Shaping a nanobody against a DUF985 protein

The starting design is a 113-residue nanobody (VHH) that sits against strands and loops of a DUF985 domain-containing protein from Paracoccaceae, using its three CDR loops and part of its framework.

Target sequence: MTPTPEHYIKALNLEPHAEGGWYNRKWREDDGTERGSASAIYYLLEEGQKSAWHRNTFAEMWLWHAGHPLIIETCSDQDGPVSRQTVDQLHPQGFVAKDLWQTARPVSGWTLVTCVVSPGFDVSGWELAPEGWAPSAGLKA

Starting nanobody: DVQLVESGGGLVQPGGSLRLSCAASESIAGIKYLAWYRQGPGEQRELVAVINSNGVTMYADSVKGRFTISRDNAKNMVYLLMSNLRPEDTAVYYCNRTRREPWGQGTQVTVSS

Modelled complex:
Amino acid sequence: MTPTPEHYIKALNLEPHAEGGWYNRKWREDDGTERGSASAIYYLLEEGQKSAWHRNTFAEMWLWHAGHPLIIETCSDQDGPVSRQTVDQLHPQGFVAKDLWQTARPVSGWTLVTCVVSPGFDVSGWELAPEGWAPSAGLKA
Amino acid sequence: DVQLVESGGGLVQPGGSLRLSCAASESIAGIKYLAWYRQGPGEQRELVAVINSNGVTMYADSVKGRFTISRDNAKNMVYLLMSNLRPEDTAVYYCNRTRREPWGQGTQVTVSS
Repeated sequence: MTPTPEHYIKALNLEPHAEGGWYNRKWREDDGTERGSASAIYYLLEEGQKSAWHRNTFAEMWLWHAGHPLIIETCSDQDGPVSRQTVDQLHPQGFVAKDLWQTARPVSGWTLVTCVVSPGFDVSGWELAPEGWAPSAGLKA
Repeated sequence: DVQLVESGGGLVQPGGSLRLSCAASESIAGIKYLAWYRQGPGEQRELVAVINSNGVTMYADSVKGRFTISRDNAKNMVYLLMSNLRPEDTAVYYCNRTRREPWGQGTQVTVSS
């Protein structure tokens, strides 16, 4: 029996994320700096949820674990084209360079990932897009 | 456009507490994100705390455990309760809908012995 999102939320002690979905930080590499050299969370998106448009001053890797495929969309600015990558069982790694706007959502159903960032996450390096913000351009050809 | 007016700043000793208020000119019930930012002398404005429409919050690591953001949709108010204040919390504090122009005047918080 494949676990449900509720099973993961309880088992991994996930809590709501302001960006959307559910998370728990499992690891931060303490290298003596304020942020550390890297950090990782479990991140779960239920059906209909998304990681809201945001950008980070740090690079990020999305690592697919379970559920349905996840679409990740990026753009360098609001006027630029949108690039898309899908992570799933066969292609579980997705990468987002620092300073790119990004969003993510399950193709269907739910998705569980690990998000690894380098340097380590802090809210000071995390920017939510303004309400109503979306890229004006279509997908990259 | 919703105007957001900050108040409640002042001079406080280290270890002290303040509650900042943000009064909105219109209903905030439909606003997805409301946040507090701060800008210290010679520094860039940085996000301190955010609260979404479901009441879910996130905080900068530097203030986690000491600051609490809240929203009162009925009164059209956003609050930042600051406790155990430190000299490095000295800044002008701004309330905003996540980096949306224009910014308010802010409210000065000074933590000094």

Numbering is sequential along each chain and follows no antibody scheme. Every structure and every effect on binding described here comes from computation, not experiment.

The binder's L47, V50, V56 and M58 cover a largely hydrophobic surface formed by the target's P16, H17, A18, F121, V123 and W126. In CDR1, K32 touches target E131, while Y33 packs against target L128 and hydrogen-bonds to the backbone of target A18. Salt bridges join binder D61, R97 and R99 to target R28, E131 and E127, respectively.

Each variant is built from the current lead, initially the starting design, and its swaps are carried forward only if it comes out ahead in the prediction.

1. Q: What does R99P do in CDR3? A: Predicted affinity hardly moves. Proline gives up the salt bridge to target E127 and only grazes that residue. Binder Y33 also loses its hydrogen bond, while D61 gains a salt bridge to target R25. The E127 charge pair seems dispensable, or its loss is offset.

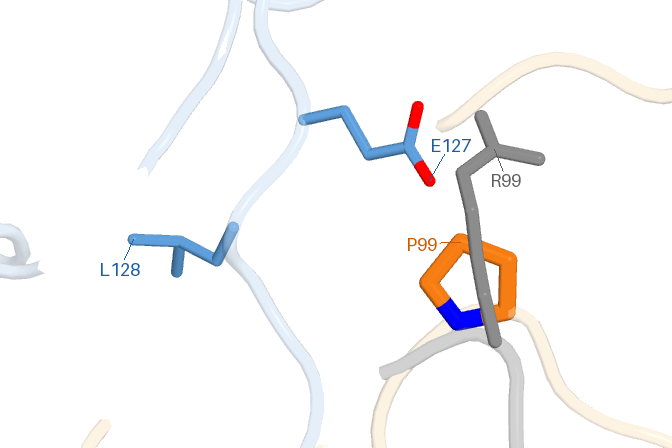
R99P near target E127 and L128, with the old side chain gray, the new one orange and the target's residues blue. These views use one predicted model apiece and draw its polar contacts as dashes; the description keeps to bonds found in a majority of the models.

2. Q: What about G30H in CDR1 together with R99N? A: The calculation has no clear preference. Like glycine, H30 only brushes target E131. N99 replaces the salt bridge to target E127 with a hydrogen bond, and binder Y33 again loses its backbone bond. The starting design remains the lead.

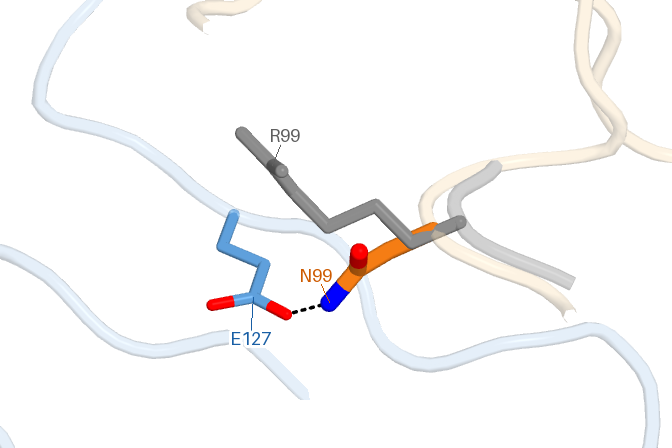
R99N beside target E127.

3. Q: How does T98V fare in CDR3? A: It comes out level in the prediction. Threonine only skims target L128 through E131, whereas the similarly sized but nonpolar valine packs against L128. Binder R100 gains a hydrogen bond to the target's E131 backbone, but Y33 loses its own, so the changes may cancel.

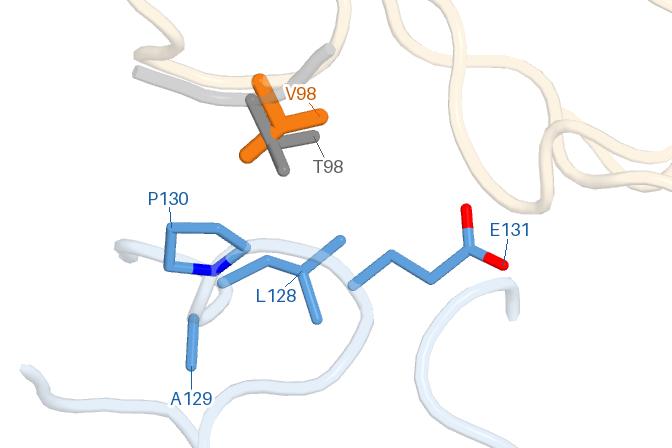
T98V alongside target L128, A129, P130 and E131.

4. Q: What follows from Y33W in CDR1? A: The swap is predicted to strengthen binding, and this variant becomes the current lead. Tryptophan keeps tyrosine's hydrogen bond to the target's A18 backbone and its packing on L128, and also reaches target A52 and E131. The larger ring probably fills this space more completely without sacrificing the polar contact.

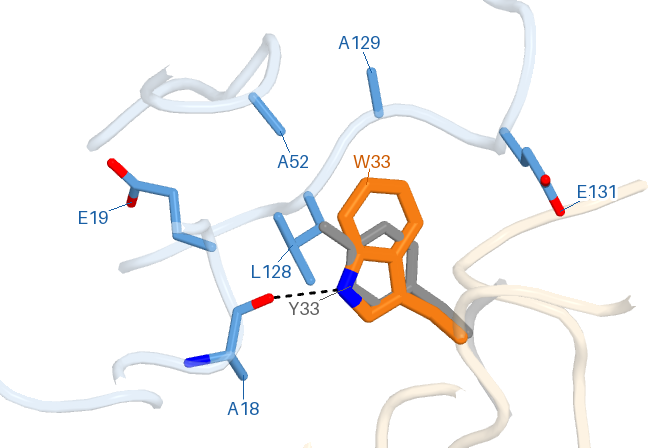
Y33W among target residues including A18, A52, L128 and E131.

5. Q: How do S53R in CDR2 and R99S in CDR3 perform together? A: Predicted affinity increases, and both swaps enter the lead. R53 forms a salt bridge with target E131 where serine had no steady contact. S99 hydrogen-bonds to target E127, against which the previous lead's arginine only packed. Binder T98 gains a hydrogen bond to the target's A129 backbone, and R100 and A60 now pack on target P130 and V123, respectively. CDR3 may be settling closer, but neither swap can be credited alone.

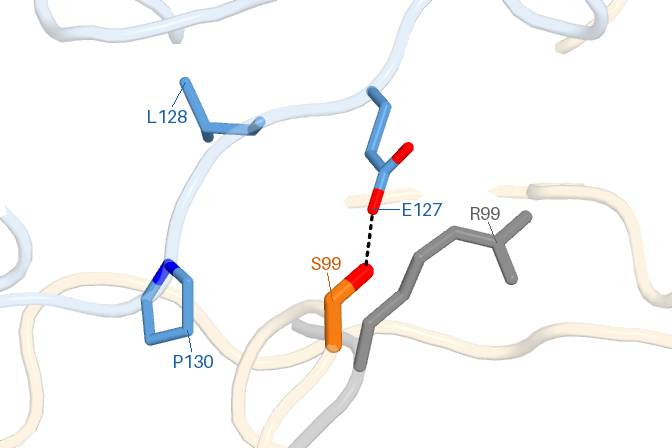
R99S near target E127, L128 and P130.

6. Q: What happens with K32R in CDR1? A: Predicted binding is essentially unchanged, so K32 stays. Both positive residues pack against target E131 and make a backbone hydrogen bond with it, which suggests that arginine's head group adds little. Binder E46 picks up contact with target S124, to no evident benefit.

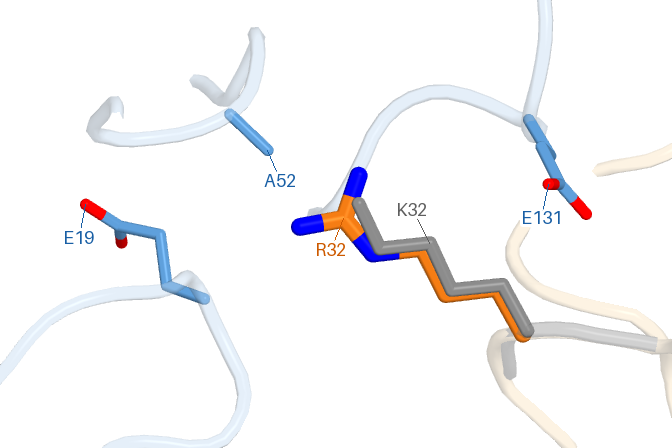
K32R near target E19, A52 and E131.

7. Q: What comes of pairing M58A in CDR2 with T98I? A: The pair is strongly disfavored by the calculation, which cannot place this variant on the target with confidence. In the lead, M58 spans target H17, A18, F121, V123 and W126, a reach alanine lacks. T98 packs on target L128 and hydrogen-bonds to the A129 backbone, and isoleucine is bulkier and has no hydroxyl. Either swap could be responsible, and the new contacts are unknown.

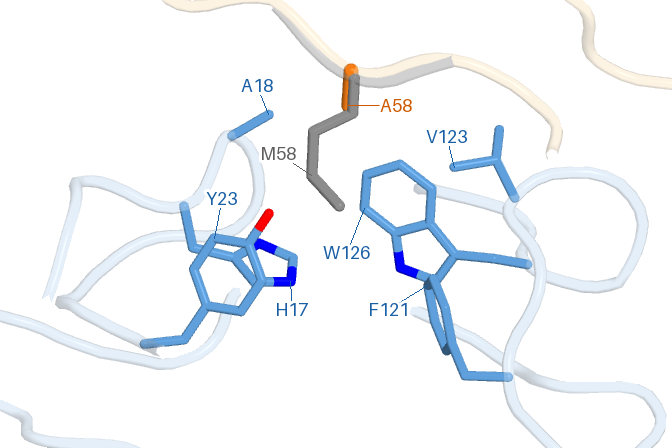
M58A, with the variant laid onto the earlier design's pose, near target H17, A18, Y23, F121, V123 and W126.

8. Q: What is the effect of R53K? A: The prediction shows little difference, and arginine stays. Lysine keeps the charge but makes no steady contact, so the salt bridge to target E131 disappears, as does binder A60's packing on target V123. That bridge therefore seems to contribute little.

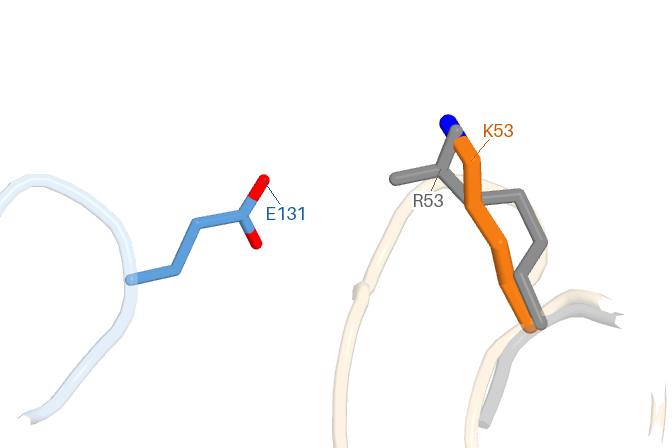
R53K with target E131.

9. Q: How does V56Q play out in CDR2? A: It is predicted to destabilize the complex severely. Valine packs against target P16, H17 and A18, while glutamine touches only P16. A longer, polar side chain probably fits this strand edge poorly and pays for shedding water without gaining a hydrogen bond to the target.

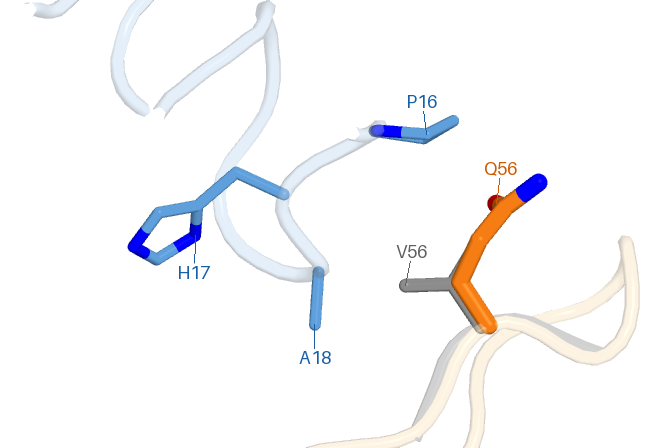
V56Q against target P16, H17 and A18.

10. Q: What does the binder's N52T swap do in CDR2? A: It is favored by the calculation and joins the lead. Asparagine only grazes target H17 and A18, whereas threonine packs on A18, plausibly because its methyl group suits that small nonpolar residue. The gain comes although binder V56 loses contact with target A18, A60 loses target V123, and R53 loses its salt bridge.

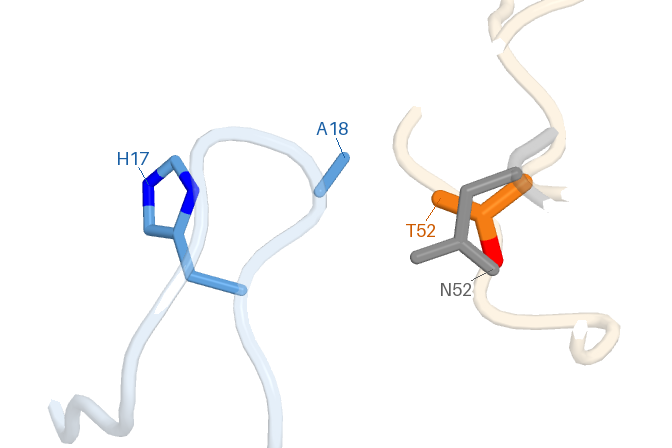
N52T beside target H17 and A18.

11. Q: What about A29S in CDR1? A: The calculation rates it about even with the lead, which stays. Neither residue makes steady contact with the target, so the added hydroxyl has no partner there. Binder A60 regains its packing on target V123 with no apparent effect.

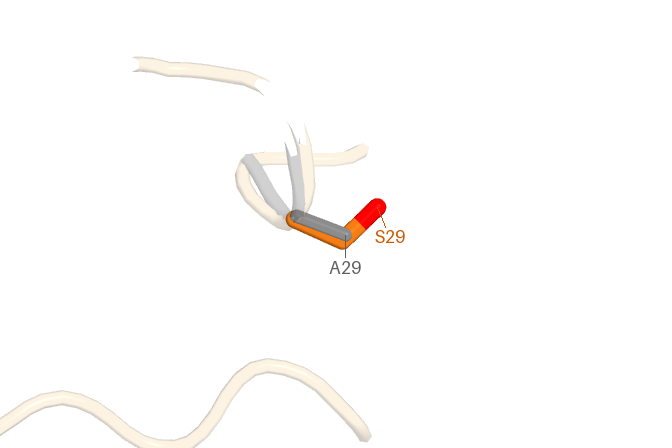
A29S, with no target residue close enough to be drawn.

12. Q: What results from W33E? A: Predicted affinity decreases sharply. Glutamate still touches target L128 but loses the packing on target A52 and E131 and the hydrogen bond to the A18 backbone. It also brings negative charge near target E131, which is probably unfavorable. Binder K32, L47 and T98 lose contacts too, and salt bridges gained by R53 and D61 do not compensate.

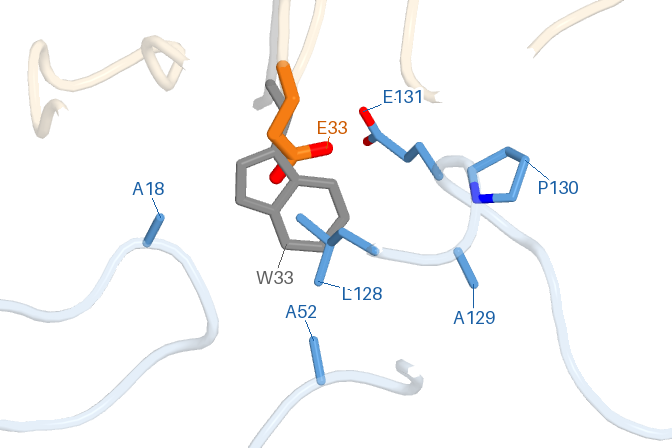
W33E among target residues including A18, A52, L128 and E131.

13. Q: How do R97F and S99A fare together in CDR3? A: The variant comes out far behind in the prediction. In the lead, R97 only brushes target P130 and E131, while S99 packs on and hydrogen-bonds to target E127. Neither replacement makes steady contact. Binder T98 and R100 also lose their hydrogen bonds to the target's backbone, although R53 regains its salt bridge. The loop seems to loosen, and either swap could be the cause.

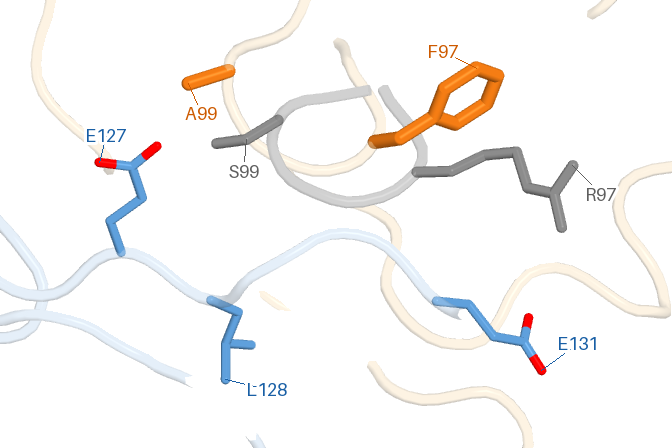
S99A and R97F near target E127, L128 and E131.

14. Q: What changes with Y59W in CDR2? A: The swap is neutral in the prediction and is not kept. Both rings only skim target D122 and V123, so the extra aromatic surface apparently finds nothing to pack against.

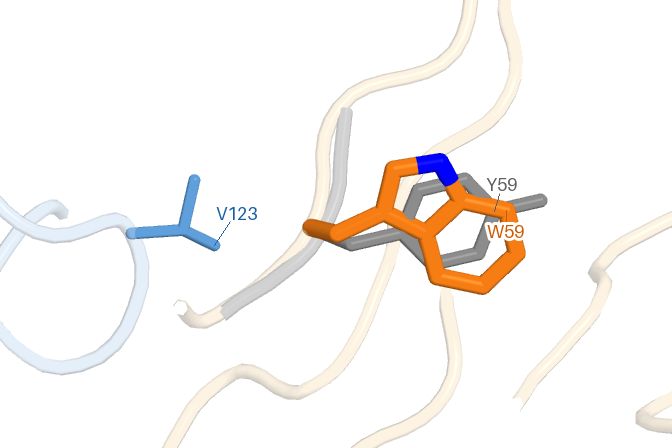
Y59W near target V123.

15. Q: What is the effect of T98S with S99I? A: The pair is predicted to weaken binding greatly. S98 merely grazes target P130, giving up threonine's packing on target L128 and its bond to the A129 backbone. I99 packs on target E127, but its side chain cannot hydrogen-bond. Binder R100 loses its backbone bond, W33 shifts from target E131 to A129, and salt bridges gained by R53 and D61 again fail to compensate. A disturbed CDR3 fit is plausible, though the two swaps cannot be separated.

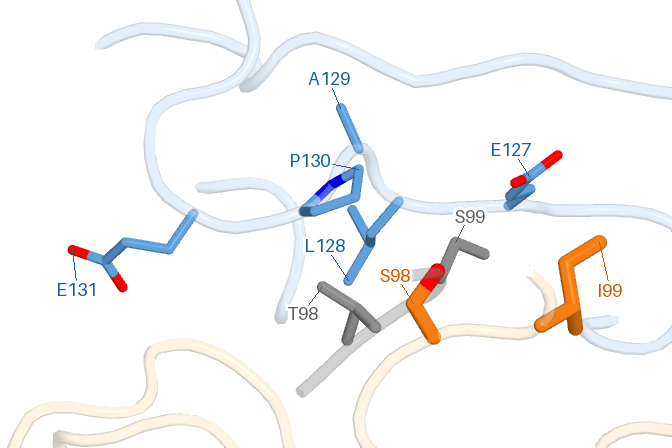
T98S and S99I alongside target E127 through E131.

The best design overall is variant 10, carrying Y33W, N52T, S53R and R99S. It comes out far ahead of the start in the prediction, and its interface is modelled with confidence.

Final nanobody: DVQLVESGGGLVQPGGSLRLSCAASESIAGIKWLAWYRQGPGEQRELVAVITRNGVTMYADSVKGRFTISRDNAKNMVYLLMSNLRPEDTAVYYCNRTSREPWGQGTQVTVSS

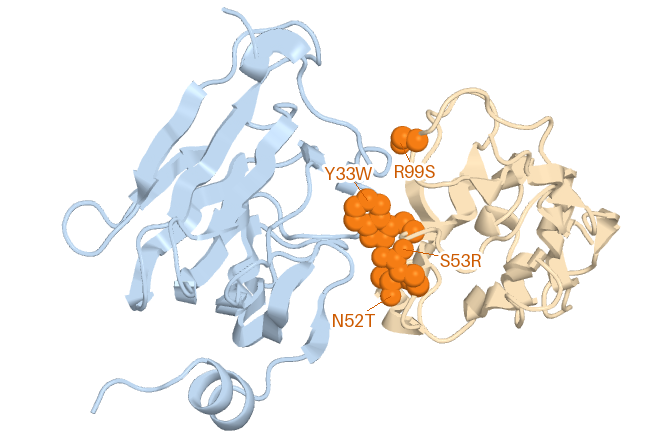
The whole final complex, with the target pale blue, the binder pale orange and the side chains that differ from the start as orange spheres.

For this target, the predictions favor close packing backed by hydrogen bonds. Binder position 33 does best with a large aromatic residue, tryptophan, that reaches target A52, L128 and E131 and bonds to the A18 backbone. Compact side chains, T52 and V56, suit target A18 and P16. Hydrophobic L47, V50 and M58 cover the surface around target W126, while D61 pairs with target R28, although only M58 among these is varied, and never alone. In CDR3, the favored design uses small hydroxyl-bearing T98 and S99, followed by R100, to hydrogen-bond along target E127 through E131.

The predictions argue against glutamate at binder position 33, glutamine at 56, and the pairs M58A with T98I, R97F with S99A, and T98S with S99I. Extra salt bridges appear to be a poor substitute for a close fit.